We start with a nanobody modelled against a largely helical surface of a bacterial phosphohydrolase. All the structures and binding effects described here come from computation, and none has been measured.

The target sequence: MTTQRFESALAYAHQVHQGQTRKGTGIPYIAHILGVAAIAMEYGADEDEAIGALLHDAAEDGGGEARLAEIRARFGDAVGDIVLGCSDSLVEDPEDKLPWRERKENYLAHVESATPSVCLVSAADKLHNVRAITRDLREHGDAVWERFQGRRDGTLWYYEAVAHALVRRYWSPLTRDLQREVDELLVLAES

The starting nanobody: QLQLVESGGGLVQPGGSLRLSCEASGSTSSIYLMAWYRQAPGKQRELVAWILDDGKADYADSVKGRFTISRDNAKNTVYLQMNSLRPEDTAIYYCAARKDDSEPFSNHWGKGTPVTVSS

Modelled complex:
């Protein structure tokens, strides 16, 4: 059930991502945020998890550790822990970020000890992304890979690796659906 | 190199049963997922069932309750028990394996075993 707390989180997510678009597109970033929250709620997210889904990229995409501290102050530590668990980098200066592959490998290692809430929100995020990649691959072919730092091979590696890690850590309808849709993407990318 | 060899396909009447086997050989030490896919003429290859190395498994909606996947890790073999077969199950069935030492994580494929369900 959603409350004024949820409404406040939605407004906050909109402010944080204002002006931001999905990588390589003109699509407002809030569309991804809303999509992830919708998936999370459809698979049984509680209010903290739904808010965590709305805010899952807020720290990584806009302010790092300082943003995380603000999220904890506004929405509580349960939400902050979810946002932290969904982030692969919290540096404020993009030049201080580890290389893309190393960040993804570190994230994969953290999934092995992730909480059920982090797994739910992470899986919702990855499912939303996999659906978008699959659609774009069908419509535009291999040009889609130019938008990703990992290119074709790195991106496919990451989505299979994270889907596998999540389904092993948190056996649920959501992580099983994620694994299935990643499997479909892999087959599509091979053709 | 990893090789996958399917067996057990054939012709069966509607309502019948078949048991497919797929034995992996060669560099098998890092296989974490084995799966069955199928491809009917003119259609895309589709996932039928998959199984993790700890025995957890899932199925396409179209085969739930009729098909059972299992694996024997000591033999690097995966099985698909197909019961209550229907004409729409007619396809070439492919075994797939994924290894965690590969990049990208792509399927290694067998050659396929044909299954025909018709009267």
């Amino acid at each position: 059930m959603t409350t004024q707390r949820f409404e406040s989180a939605l407004a906050y997510a909109h402010q944080v991502h204002q002006g931001q678009t999905r990588k390589g597109t003109g699509i407002p970033y809030i569309a991804h945020i809303l999509g992830v929250a919708a998936i999370a709620m459809e698979y049984g997210a509680d209010e903290d998890e739904a808010i965590g889904a709305l805010l899952h990229d807020a720290a990584e995409d806009g302010g790092g550790e300082a943003r995380l501290a603000e999220i904890r102050a506004r929405f509580g530590d349960a939400v902050g822990d979810i946002v932290l668990g969904c982030s692969d980098s919290l540096v404020e200066d993009p030049e201080d970020k580890l290389p893309w592959r190393e960040r993804k490998e570190n994230y994969l290692a953290h999934v092995e000890s992730a909480t059920p809430s982090v797994c739910l929100v992470s899986a919702a995020d990855k499912l939303h992304n996999v659906r978008a990649i699959t659609r774009d691959l069908r419509e535009h072919g291999d040009a889609v890979w130019e938008r990703f730092q990992g290119r074709r091979d790195g991106t496919l590696w990451y989505y299979e690796a994270v889907a596998h890690a999540l389904v092993r850590r948190y056996w649920s309808p959501l992580t099983r659906d994620l694994q299935r849709e990643v499997d479909e993407l892999l087959v599509l990318a091979e053709s | 190199q990893l090789q996958l060899v399917e067996s057990g396909g054939g012709l069966v009447q509607p309502g019948g049963s078949l048991r497919l086997s797929c034995e992996a050989s060669g560099s098998t030490s890092s296989i974490y997922l084995m799966a069955w896919y199928r491809q009917a003429p003119g259609k895309q290859r589709e996932l039928v069932a998959w199984i993790l190395d700890d025995g957890k498994a899932d199925y396409a909606d179209s085969v739930k309750g009729r098909f059972t996947i299992s694996r024997d890790n000591a033999k690097n073999t995966v099985y698909l028990q197909m019961n209550s077969l229907r004409p729409e199950d007619t396809a070439i069935y492919y075994c797939a394996a994924r290894k965690d030492d590969s990049e990208p994580f792509s399927n290694h494929w067998g050659k396929g075993t044909p299954v025909t369900v018709s009267s």

Numbering runs sequentially along each chain, without an antibody scheme. In CDR1, Tyr32 hydrogen-bonds to target Glu160. CDR2 rests Trp50 and Lys56 against target Trp171, while its aspartates pair with target Arg168, Arg176 and Arg180. CDR3 reaches toward target Asp153 and Trp157, and framework Tyr37 and Trp109 cover target Val187. This is our first baseline, and a change carries forward only if it improves the ranking.

Round one, Y32Q/Y59R, ranks far worse. Binder Tyr32 had bonded to target Glu160 and leaned on His164, while Tyr59 grazed target Arg180. The variant cannot be placed reliably. Losing a ring or bringing two arginines together could be responsible, but we cannot separate the changes.

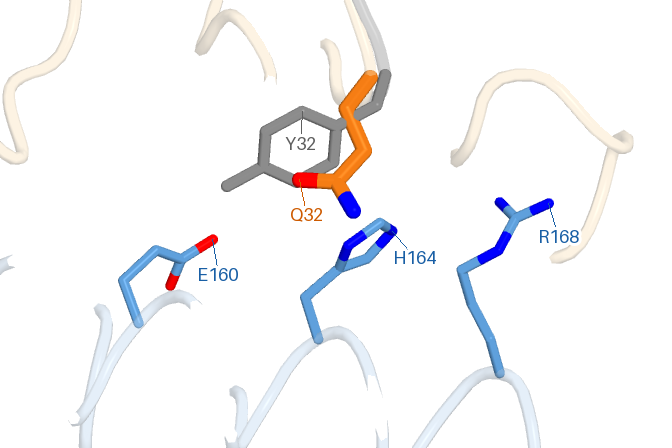
Y32Q, laid onto the earlier pose near target Glu160, His164 and Arg168, with the old side chain gray, the new one orange and target residues blue. These views use one predicted model apiece and draw its polar contacts as dashes; the discussion ignores those that don't recur across predictions.

Next comes K56G, a much poorer predicted binder. The CDR2 lysine had lain against target Trp171, and the pose is now uncertain. Glycine offers no side chain to that ring and may also loosen the loop.

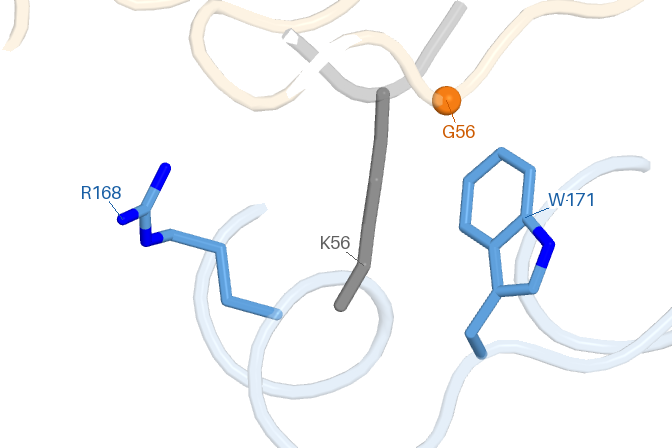
K56G beside target Arg168 and Trp171.

One position along, A57V is strongly disfavored by the calculation. Binder Ala57 only brushes target Trp171. Branched valine might crowd the loop, though there is no dependable pose to confirm that.

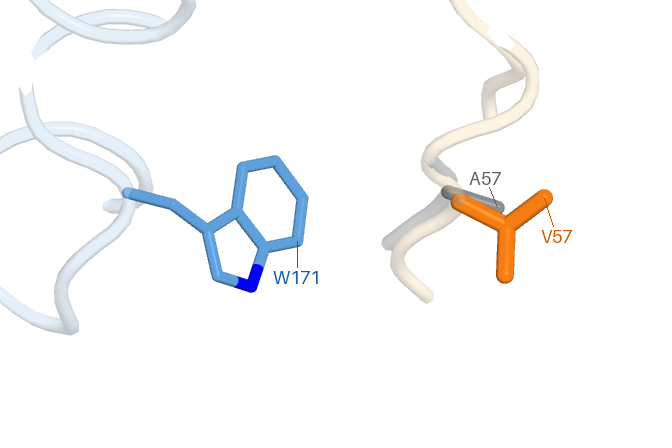
A57V beside target Trp171.

Round four tries K56S, which ranks worse, again with an unsettled pose. Both serine and glycine fall short here, suggesting that lysine's long hydrocarbon stem matters against target Trp171.

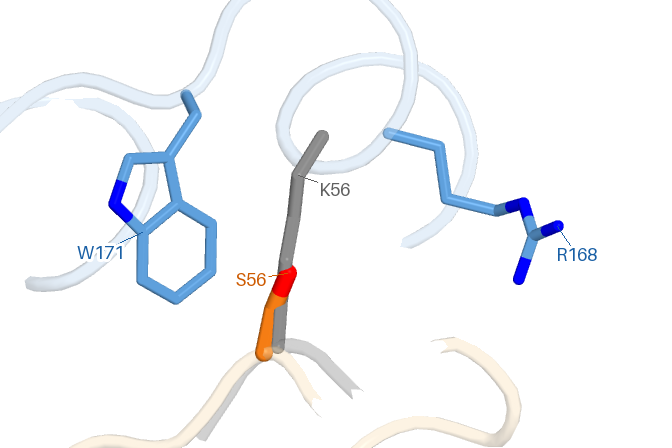
K56S beside target Arg168 and Trp171.

In CDR3, E103Y ranks far worse. The change removes the salt bridge from binder Glu103 to target Arg101, and the model is too uncertain to show what tyrosine does instead.

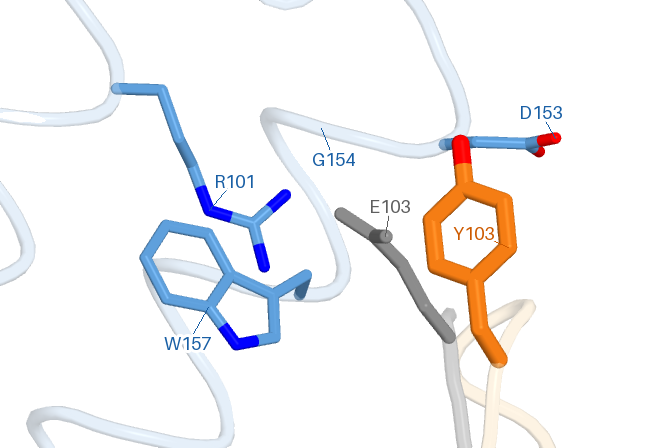
E103Y, laid onto the earlier pose near target Arg101, Asp153, Gly154 and Trp157.

At the same position, E103F is a better predicted binder and becomes the baseline. Phenylalanine trades the salt bridge for packing against target Arg101, Asp153, Gly154 and Trp157. That broader contact plausibly repays the lost charge, but it does not explain why the similar tyrosine fares so differently.

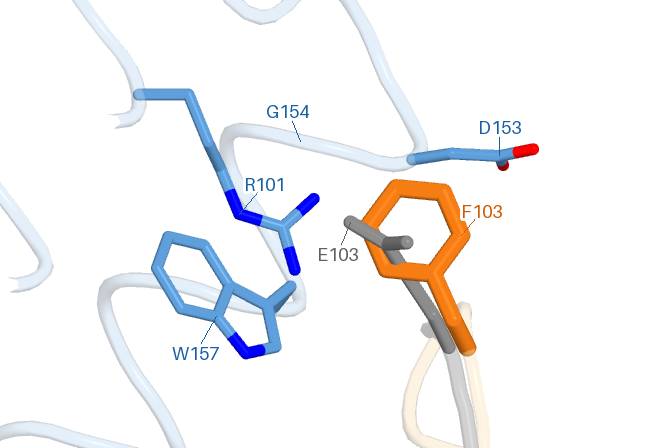
E103F with target Arg101, Asp153, Gly154 and Trp157.

Round seven makes D54N, and the calculation strongly disfavors it. Binder Asp54 has only marginal contact with target Arg168, yet its neutral counterpart leaves no trustworthy pose. The two side chains are nearly the same shape, so lost charge attraction is a reasonable inference.

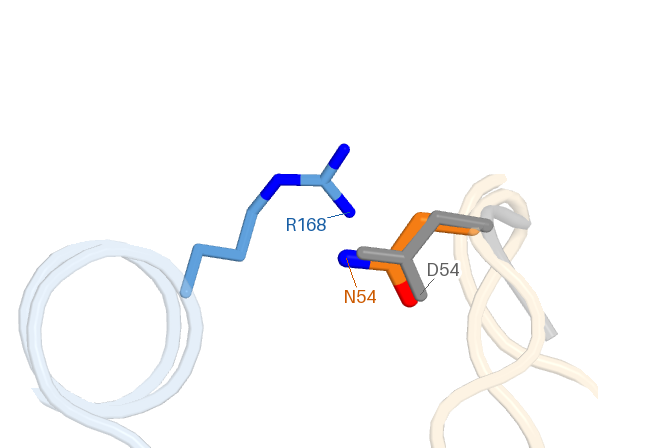
D54N, laid onto the earlier pose near target Arg168.

The pair L33Y/L52F ranks better, and both changes join the baseline. Binder Leu33 had only skimmed target Gln179, whereas Tyr33 lies against target Asp183 and hydrogen-bonds to it. In CDR2, Phe52 turns leucine's glancing contacts into packing on target His164, Val167 and Arg168.

Elsewhere, binder Asn107 gains a hydrogen bond to target Glu190, binder Phe105 replaces Arg98 against target Leu186, and some other packing is lost. The larger rings seem to fill space the leucines left open, though neither can take the credit alone.

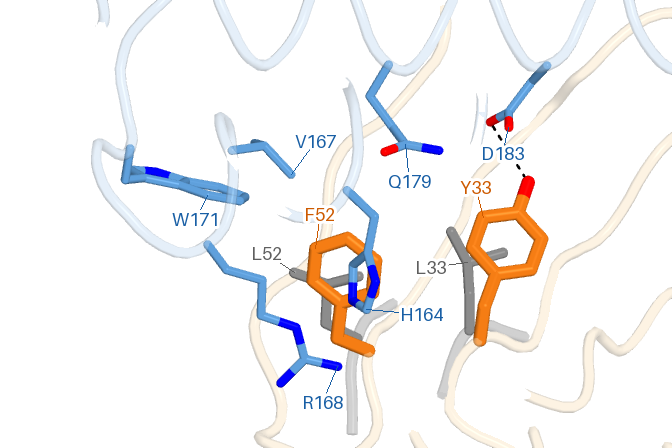
L33Y/L52F with target His164, Val167, Arg168, Trp171, Gln179 and Asp183.

Round nine, F105P, is favored by the calculation and carries forward. Binder Phe105 had touched target Glu160 and Leu186. Proline keeps both and adds Leu156 and Trp157, while binder Arg98 regains target Leu186. Its compact ring restricts the backbone, which may hold CDR3 in a closer-fitting shape.

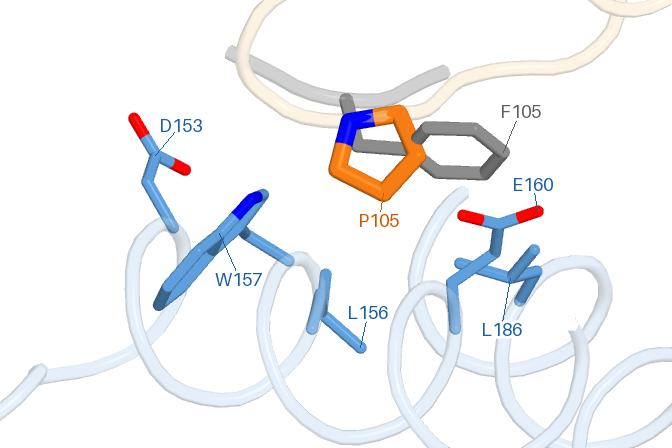
F105P with target Leu156, Trp157, Glu160 and Leu186.

With F103Y, the ranking is about the same, so Phe103 stays. Tyrosine preserves the packing on target Asp153 and Trp157 and hydrogen-bonds to the backbone of Gly154. Recall how poorly tyrosine does in round five: its effect apparently depends on the surrounding design.

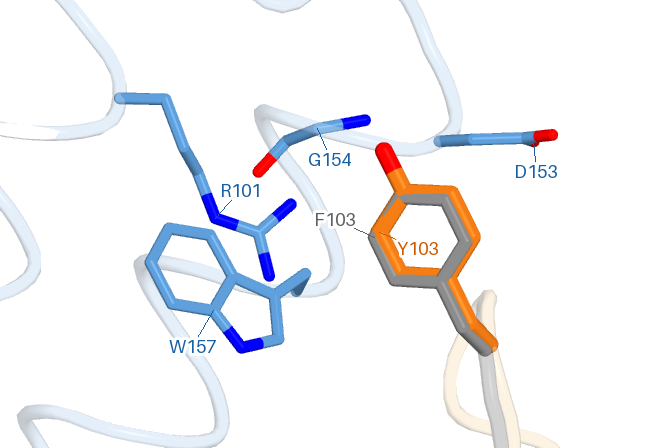
F103Y with target Arg101, Asp153, Gly154 and Trp157.

Back in CDR2, D53E is a comparable predicted binder and is not kept. Either acid forms a salt bridge with target Arg168, so length seems negotiable here. Binder Asp58 loses its bridge to target Arg180 without an evident net cost.

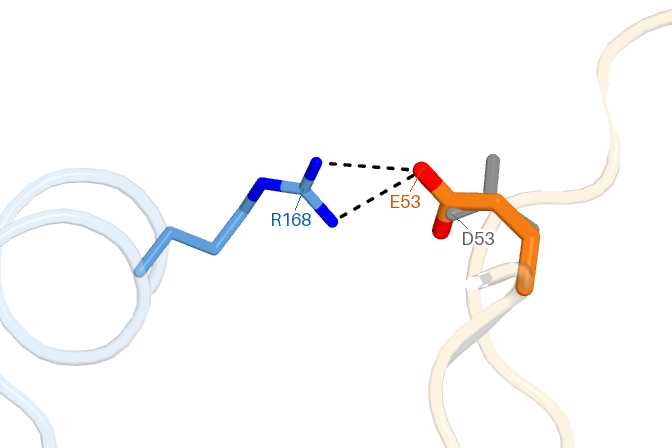
D53E beside target Arg168.

Round twelve combines D54N/P105F and ranks far worse. In this baseline, binder Asp54 forms a salt bridge with target Arg168, which asparagine hardly reaches. Phenylalanine gives up proline's contacts with target Leu156 and Leu186, and binder Arg98 also leaves Leu186. Rounds seven and nine suggest that both changes contribute.

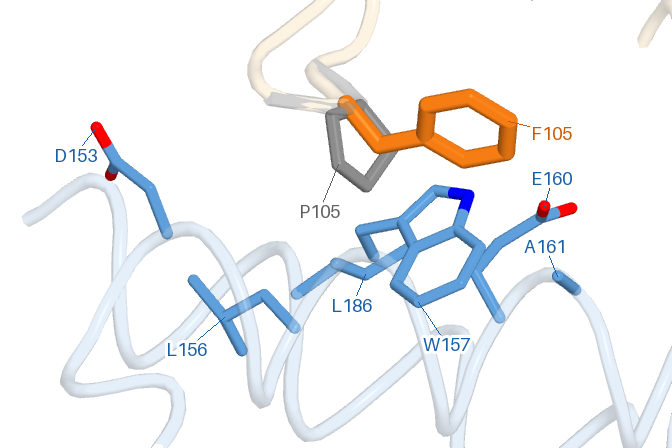
P105F with target Leu156, Trp157, Glu160, Ala161 and Leu186.

F103E comes out roughly level with the baseline, which we keep. Glutamate restores the salt bridge to target Arg101 and still touches Trp157, although CDR3 loses packing on target Leu156 and Leu186. Phenylalanine's earlier advantage is no longer apparent, and the contacts do not say why.

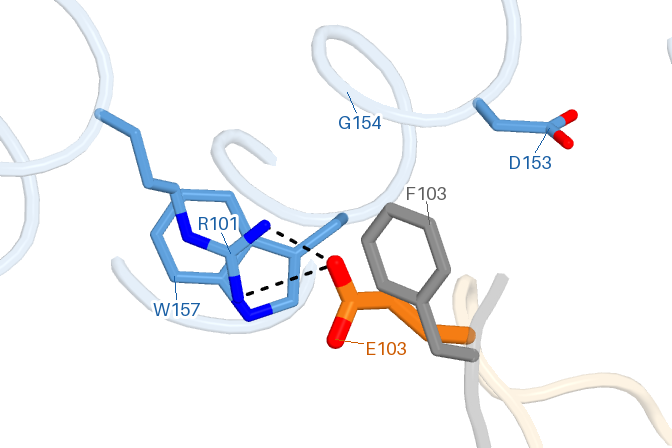
F103E with target Arg101, Asp153, Gly154 and Trp157.

Round fourteen, D54Q, gives a poorer predicted binder. Glutamine makes no lasting contact where aspartate had paired with target Arg168, and binder Phe52 and Asp53 lose that arginine too. The charge at position 54 may help hold Arg168 in place for its neighbors.

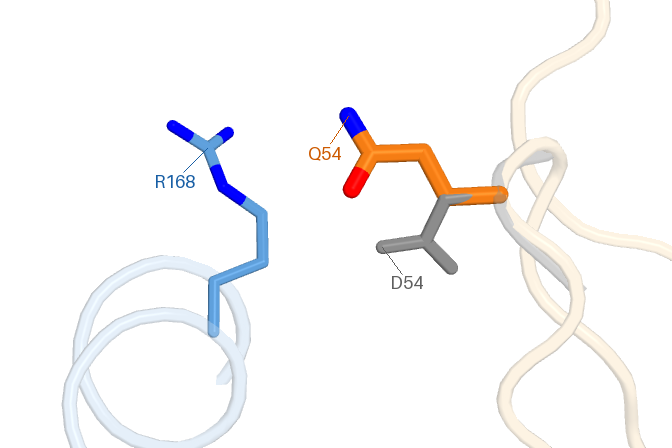
D54Q beside target Arg168.

A57G leaves the ranking essentially unchanged, and alanine stays. Both residues just graze target Trp171. Taken with the valine result, this suggests that binder position 57 mainly needs to be small.

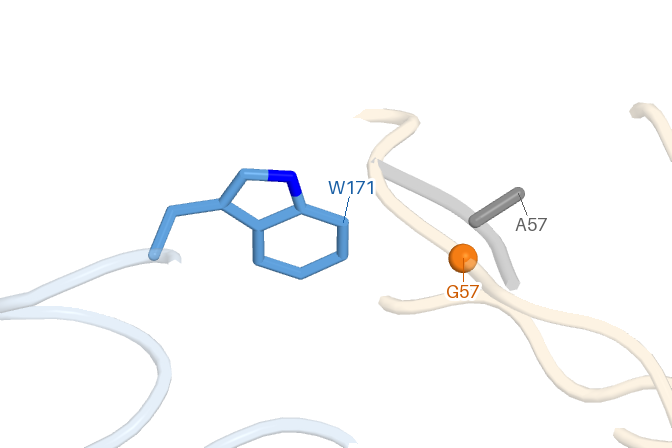
A57G beside target Trp171.

In round sixteen, N107Q is disfavored by the calculation. Binder Asn107 hydrogen-bonds to target Glu190 through both backbone and side chain. Glutamine makes only faint contact with Val187 and Glu190. Binder Pro105 also slips off target Leu186, though Phe103 picks up target Arg101. With the amide unchanged, the extra length probably spoils the bonding geometry.

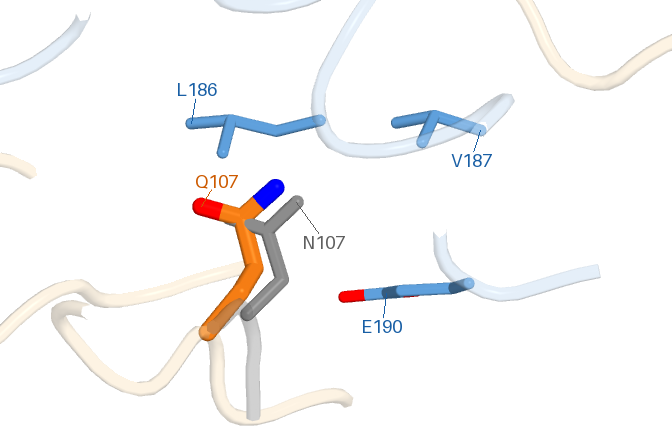
N107Q with target Leu186, Val187 and Glu190.

The CDR3 pair D100L/D101E ranks about the same and is set aside. Neither binder aspartate had a stable partner on the target. Leu100 now brushes target His164 while Glu101 stays clear, consistent with positions at the edge of the interface.

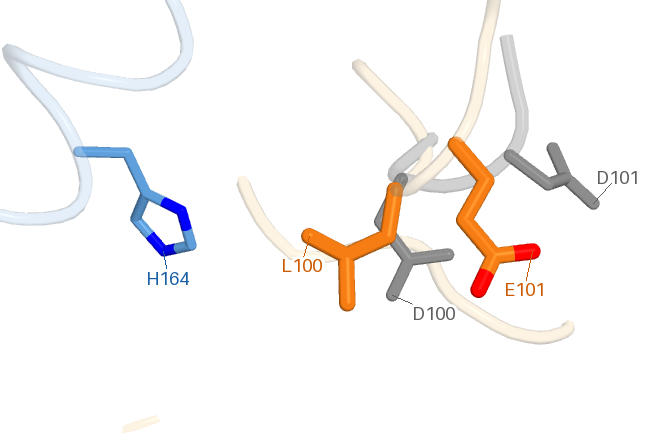
D100L/D101E near target His164.

Round eighteen, S106T, makes no appreciable difference to the ranking, and serine stays. Threonine loses serine's light touch on target Glu190, and binder Asn107 loses its backbone bond to that residue. That bond alone therefore seems dispensable.

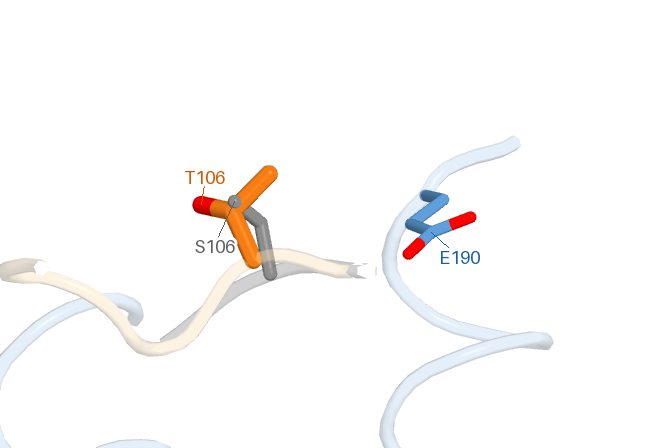
S106T beside target Glu190.

The best design overall is the baseline from round nine, L33Y/L52F/E103F/F105P. It ranks far better than the start, and its interface is predicted with confidence.

Its sequence: QLQLVESGGGLVQPGGSLRLSCEASGSTSSIYYMAWYRQAPGKQRELVAWIFDDGKADYADSVKGRFTISRDNAKNTVYLQMNSLRPEDTAIYYCAARKDDSFPPSNHWGKGTPVTVSS

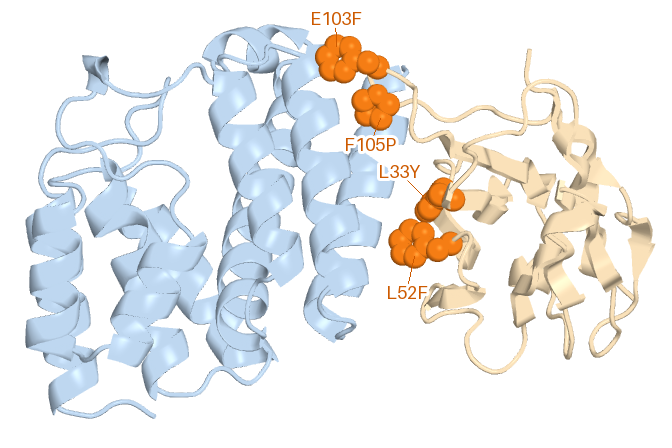
The whole final complex, with the target pale blue, the binder pale orange and side chains that differ from the start as orange spheres.

So what does this target want from a binder? The predictions favor acids facing its arginines: aspartate at binder position 54 and either acid at 53 for target Arg168, with Asp58 meeting target Arg176 and Arg180. They favor aromatic rings along the helices, with binder Tyr33 and Phe52, tested only together, joining Tyr32, Trp50 and the framework's Tyr37 and Trp109. In CDR3, they favor proline at 105 against target Leu156 and Trp157, and the short amide of Asn107 at target Glu190, while Arg98 pairs with target Asp183. With the rest in place, position 103 accepts phenylalanine, tyrosine or glutamate. The changes to avoid, by these predictions, are neutralizing binder Asp54, trimming Lys56 away from target Trp171, adding bulk at 57, lengthening Asn107, and replacing Tyr32 and Tyr59 together.